# Tuning a minibinder against a DUF211 domain protein

The target is a DUF211 domain-containing protein from the archaeal family Thermoproteaceae, and the sequence used may represent just one domain of it.

Target sequence: MVGLRRVVLDVDVPSSISTVELADKLGRVSGVKAVNITVTDTDVEVLGLVIVIEGDNIDYNGVKGVIEDLGGAIRSVDQVIVGEYILEINPQLLKEK

The starting design was a helical minibinder of 82 residues.

Starting sequence: SREELARILAKIRRLGGYIFRQMEQFREAKRKAREKAEEGGLSEEEVEAIREYYRKFDEQMERVKAQYIELIEEYNELLAAQ

The binding site spanned target strands, their adjoining loops and part of a helix. It was largely acidic, with D12, D41, D43 and E45 in one region and E68 and D69 on the helix. P14, V46 and A73 offered small nonpolar surfaces, and R75 added a positive charge. The binder faced this site with helix 1 (K11, R14, L15, Y18, R21 and Q25) and helix 2 (including Q60, R63 and Q67).

Every structure and binding effect described here was computed, not measured. Each variant was built on the current lead, initially the starting design, and compared with it.

## Variant 1: R63K + V64R

R63K + V64R gave a far poorer predicted binder. On helix 2, R63 had rested against the target's E45, while V64 had grazed E45 and V46. The variant could not be placed reliably on the target. A long, charged arginine may have fitted badly in the valine's space, but neither change was tested alone.

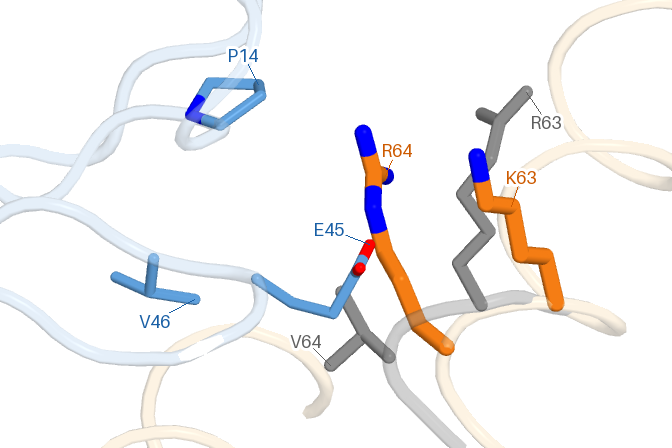
R63K + V64R beside target P14, E45 and V46, with old side chains in gray, new ones in orange and target residues in blue. Each close-up shows one of several predicted models, with close polar atoms joined by dashes; the text counts only contacts that most of the models share.

## Variant 2: Q25N

With Q25N, the design became a better predicted binder and the current lead. The shorter amide on helix 1 still lay against the target's E68. Elsewhere, binder Q22 gained a hydrogen bond to the backbone of target G71, while binder R14 lost its salt bridge to D10 and its packing against D12. The helix may have settled differently, though these mixed shifts did not clearly explain the gain.

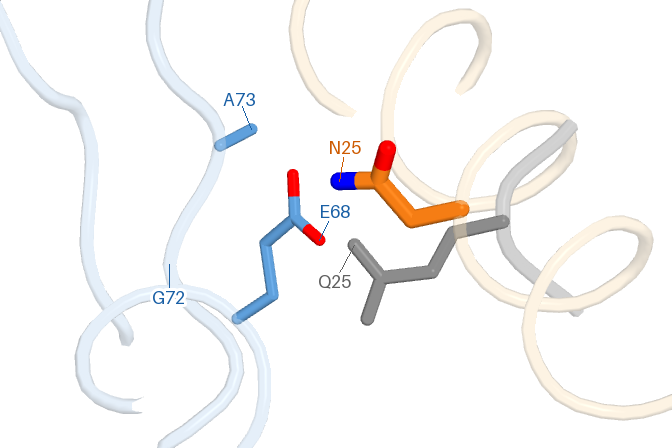
Q25N near target E68, G72 and A73.

## Variant 3: Y53R

Y53R was neither a better nor a poorer predicted binder. Y53, on helix 2, had leaned against the target's D69, and arginine kept that contact while adding a salt bridge. Exposed ion pairs often contribute little because water competes for them, which may have applied here. The lead kept tyrosine.

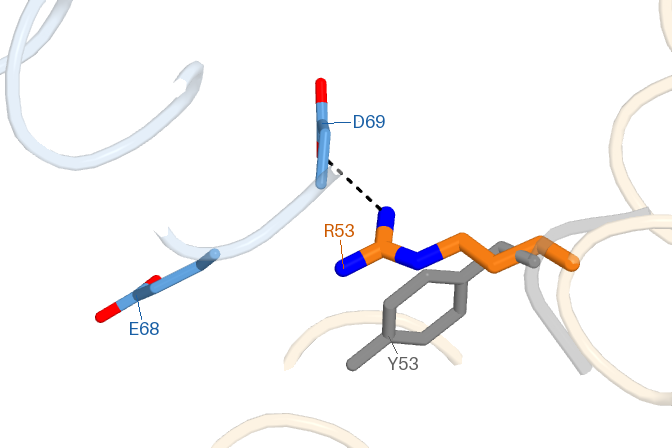
Y53R alongside target E68 and D69.

## Variant 4: R21K

Changing R21 to lysine left an about equally good predicted binder. Either side chain reached from helix 1 to the target's A73, suggesting that one long, basic residue could stand in for the other. R21 was retained.

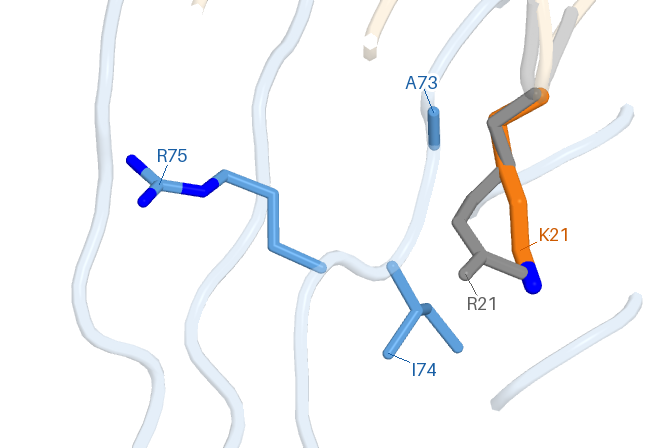
R21K next to target A73, I74 and R75.

## Variant 5: Q60L

Q60L produced a poorer predicted binder and was dropped. From helix 2, Q60 had touched the target's P14 and hydrogen-bonded to the backbone of E45. Leucine preserved the proline contact but could not form the bond. The position seemed to suit a polar side chain better than a purely greasy one.

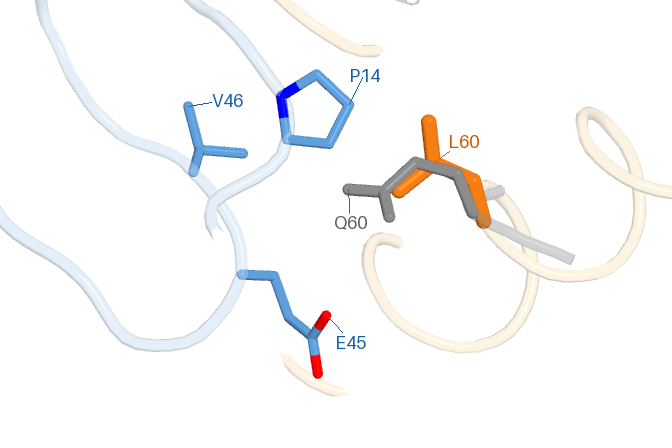
Q60L with target P14, E45 and V46.

## Variant 6: R14H

The R14H variant was a much poorer predicted binder, with no dependable binding arrangement. R14, on helix 1, had formed salt bridges with the target's D12 and D41 and lain against R75, despite their shared charge. Histidine is shorter and mostly neutral, so it probably could not replace arginine between the aspartates.

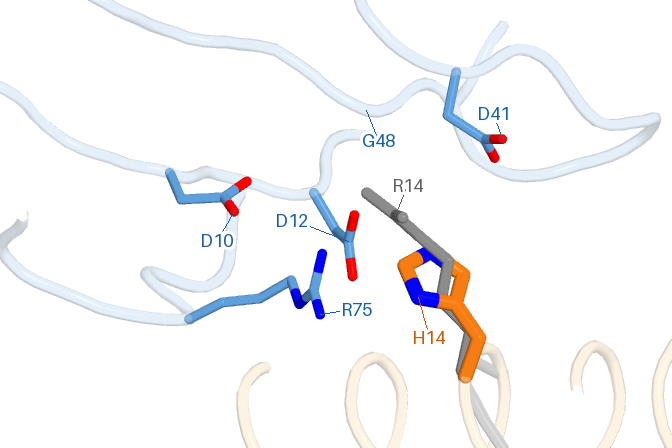
R14H, overlaid on the lead's pose, among target D10, D12, D41, G48 and R75.

## Variant 7: R14D + V64K

Combining R14D with V64K also gave a far poorer predicted binder, whose position on the target was uncertain. Aspartate put a negative charge where R14 had paired with the target's D12 and D41, making repulsion likely. The lysine replacing V64, near target V46, may have added to the damage.

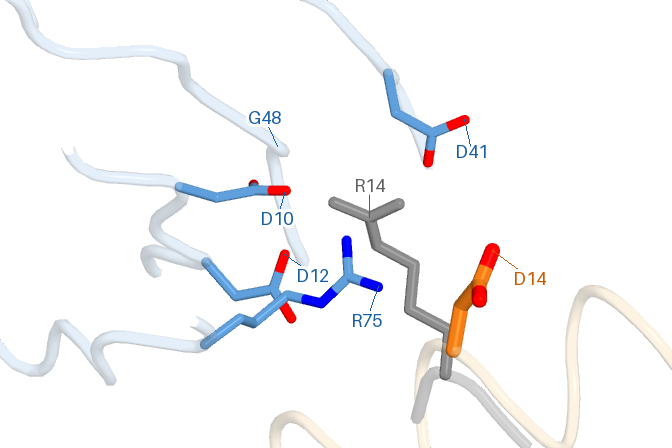
R14D, superimposed on the lead's pose, with target D10, D12, D41, G48 and R75.

## Variant 8: R14Q + Q60K + R63Q

A much poorer predicted binder came from R14Q + Q60K + R63Q, and no reliable complex emerged. The changes removed the charges with which R14 had engaged target D12 and D41 and, in this lead, R63 had engaged E45. They also replaced Q60's backbone-bonding amide. Given the R14H result, losing R14 could have been enough.

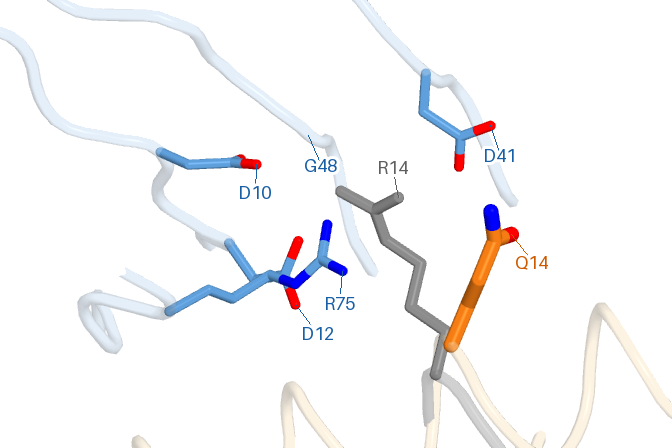
R14Q, laid onto the lead's pose, near target D10, D12, D41, G48 and R75.

## Variant 9: Y18F + Q22E + R63L

Y18F + Q22E + R63L made a far poorer predicted binder that could not be positioned with confidence. On helix 1, Y18 had nestled against the target's D12, V46 and A73, and both Y18 and Q22 had hydrogen-bonded to the G71 backbone. Phenylalanine lacks the hydroxyl, glutamate brought negative charge to an acidic site, and leucine could not pair with target E45. Their separate costs remained unknown.

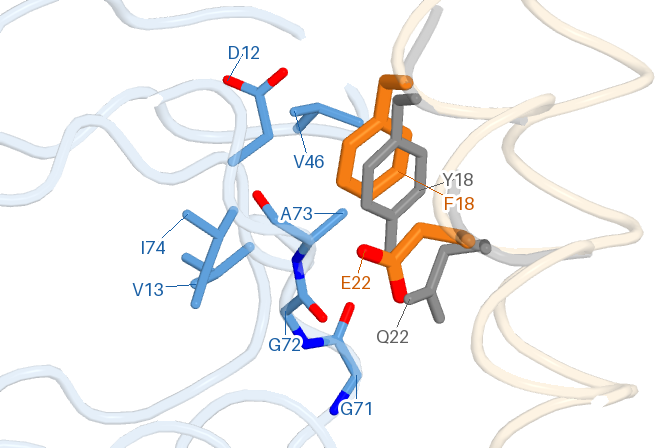
Y18F + Q22E, overlaid on the lead's pose, with target D12, V13, V46 and G71 to I74.

## Variant 10: Q67R

Q67R yielded a better predicted binder and was carried forward. Q67, on helix 2, had hydrogen-bonded to the target's D43 and the E45 backbone. Arginine traded those bonds for a salt bridge with D43 and lay along V44 and E45. Binder K11 also gained a salt bridge to D43, and R14 recovered its contacts with D10 and D12. Added positive charge probably complemented this acidic loop.

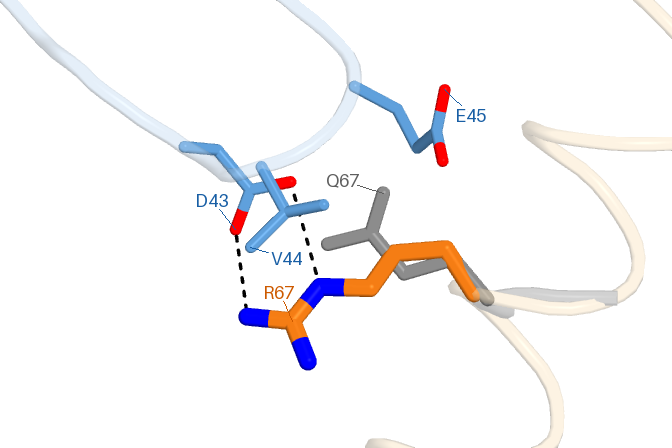
Q67R at the target loop of D43, V44 and E45.

## Variant 11: L15Y + Q22A + E45A

Together, L15Y + Q22A + E45A gave a better predicted binder, which became the current lead. L15, on helix 1, had contacted only the target's V46. Tyrosine stretched across D43, E45 and V46, hydrogen-bonding to D43 and to the backbone of E45 and V46. A22 gave up the bond to target G71, and the binder's own position 45 made no lasting target contact before or after.

Nearby, binder Y18 reached target P14, V64 closed against V46, and Q60 switched its hydrogen bond from E45 to S16, while R14 lost contacts with D10 and R75. The tyrosine was the likeliest source of the gain, although it was not tested alone.

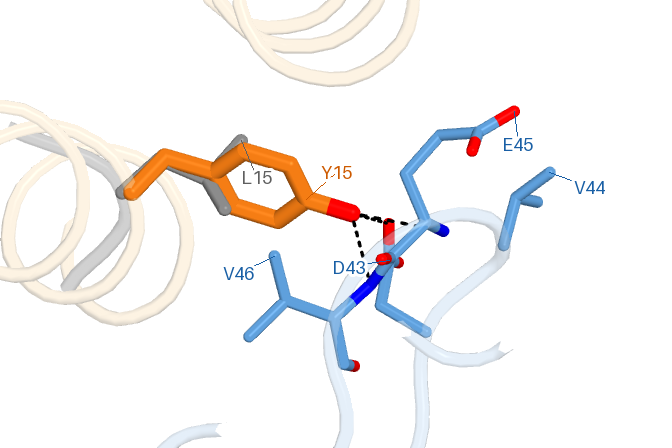
L15Y against target D43, V44, E45 and V46.

## Variant 12: R21E + R67N

The pair R21E + R67N was a far poorer predicted binder, lacking a trustworthy bound arrangement. R21 had lain against the target's A73 and R75, so glutamate might have offered R75 a partner. However, it also added negative charge facing an acidic target, and asparagine removed R67's salt bridge to D43. Either change could have been responsible.

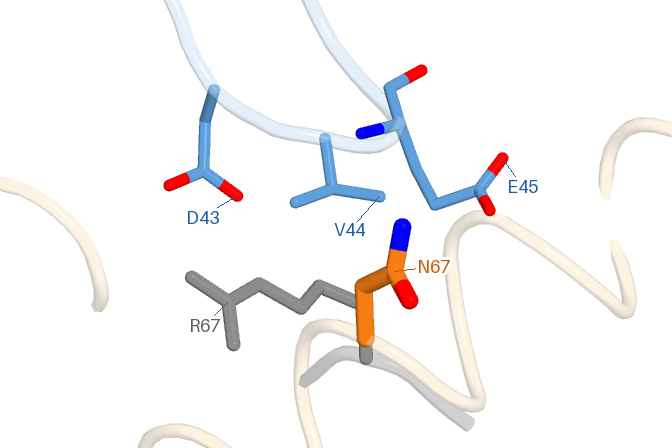
R67N, superimposed on the lead's pose, beside target D43, V44 and E45.

## Variant 13: Y15D

Y15D turned the lead into a much poorer predicted binder with no clear placement. It removed the ring that had covered the target's D43, E45 and V46 and set a short, negative side chain near that acidic loop. Lost packing and charge repulsion probably both mattered.

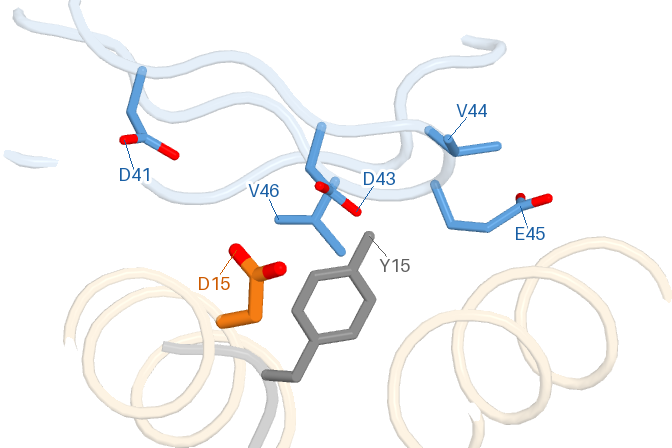
Y15D, laid onto the lead's pose, near target D41 and D43 to V46.

## Variant 14: R63E

Reversing a charge with R63E gave a poorer predicted binder, so R63 stayed. Its salt bridge with the target's E45 gave way to neighboring negative charges, a plausible cause of the decline. Binder K11 also lost a hydrogen bond to the backbone of target T42.

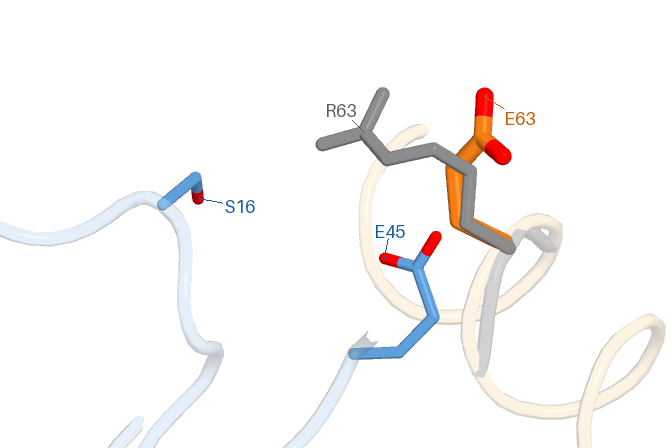
R63E with target S16 and E45.

## Variant 15: F57H + Q60T

F57H + Q60T was a better predicted binder and took over as the current lead. Position 57, on helix 2, had no persistent target contact with either side chain. T60 stayed against the target's P14 but lacked Q60's hydrogen bond to S16, so the contacts did not explain the gain. Threonine, unlike the leucine tried earlier, kept the position polar, but its effect could not be separated from that of H57.

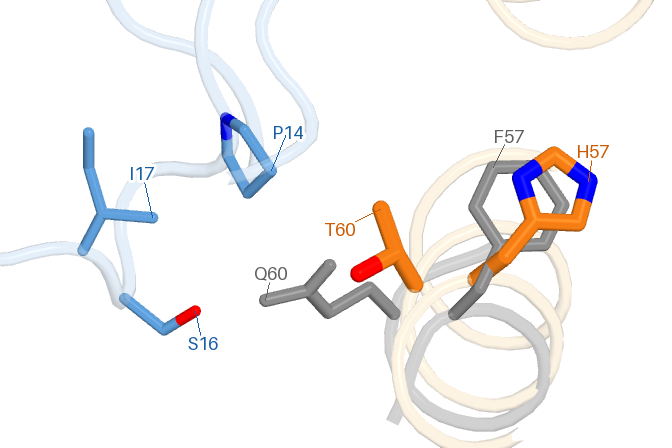
F57H + Q60T near target P14, S16 and I17.

## Variant 16: K11S + R21G

K11S + R21G resulted in a poorer predicted binder and was set aside. Serine lost K11's salt bridge with the target's D43, and glycine only brushed A73 where R21 had rested against R75. Binder R63 also lost its salt bridge to E45, although R14 gained contact with V46. Reduced charge pairing may have contributed, as may glycine's tendency to loosen helices.

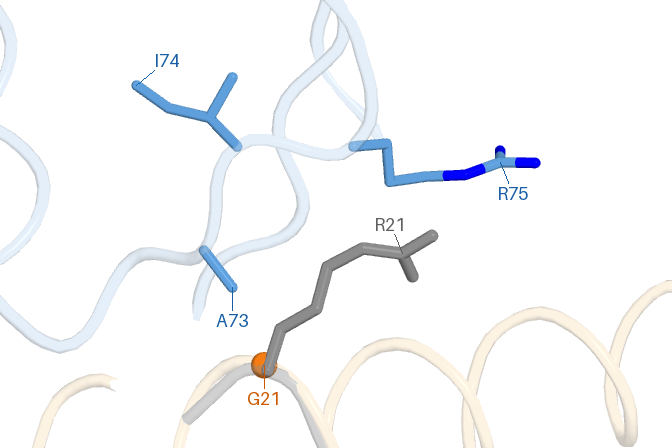
R21G beside target A73, I74 and R75.

## Variant 17: R21Q + R63Y

With R21Q + R63Y, the design was a poorer predicted binder, and the lead was unchanged. Q21 touched the target's A73 and avoided R21's close approach to the positive R75. Y63 still lay against target E45 but formed no salt bridge. That loss may have outweighed any relief from repulsion, or R21 may itself have been useful.

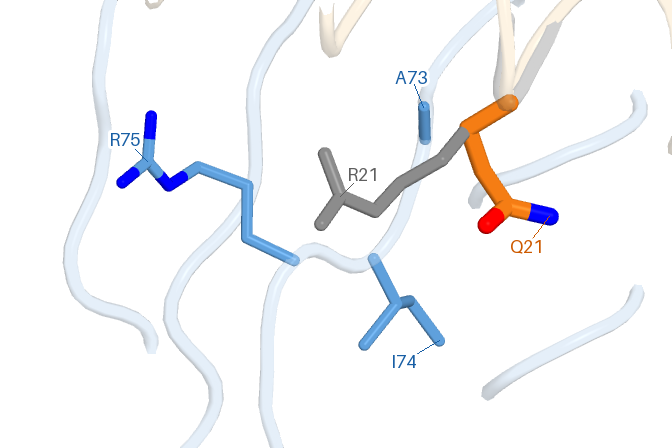
R21Q alongside target A73, I74 and R75.

## The final design

Variant 15 was the best design overall, carrying L15Y + Q22A + Q25N + E45A + F57H + Q60T + Q67R. It was a far better predicted binder than the starting design, with a confidently modelled interface.

Final sequence: SREELARILAKIRRYGGYIFRAMENFREAKRKAREKAEEGGLSEAEVEAIREYYRKHDETMERVKARYIELIEEYNELLAAQ

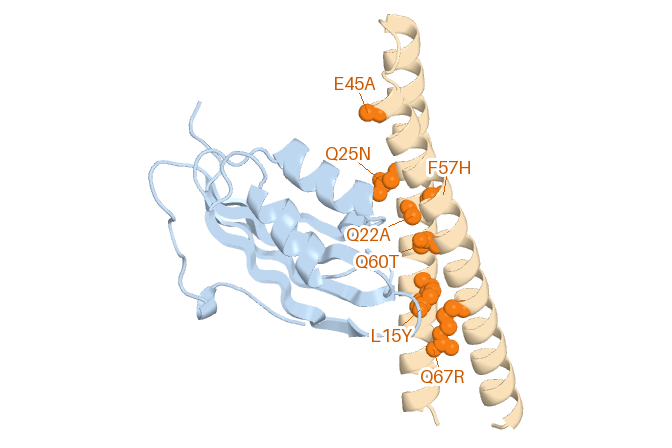
The final complex, with the target in pale blue, the binder in pale orange and side chains that differ from the start as orange spheres.

## What this target wants from a binder

The predictions favored long, positive side chains facing the target's acidic residues: binder R14 at D12 and D41, K11 and R67 at D43, and R63 at E45. Every variant that replaced R14 fared far worse. Extra charge did not help everywhere, since arginine at position 53 brought no gain opposite target D69.

The models also favored tyrosines that combined packing with backbone hydrogen bonds. Binder Y15 covered the target's D43, E45 and V46, while Y18 lay over D12, P14 and A73 and bonded to G71, although Y18 was never changed alone. Compact residues completed the interface, with N25 against target E68, a polar T60 against P14 and a nonpolar V64 against V46. Position 21 accepted arginine or lysine.

The predictions argued against acidic residues facing the acidic patch, particularly at binder positions 15 and 63, and against leucine at 60. Long, charged residues at 64 and nonbasic residues at 21 also appeared unfavorable, but were only tested alongside other changes.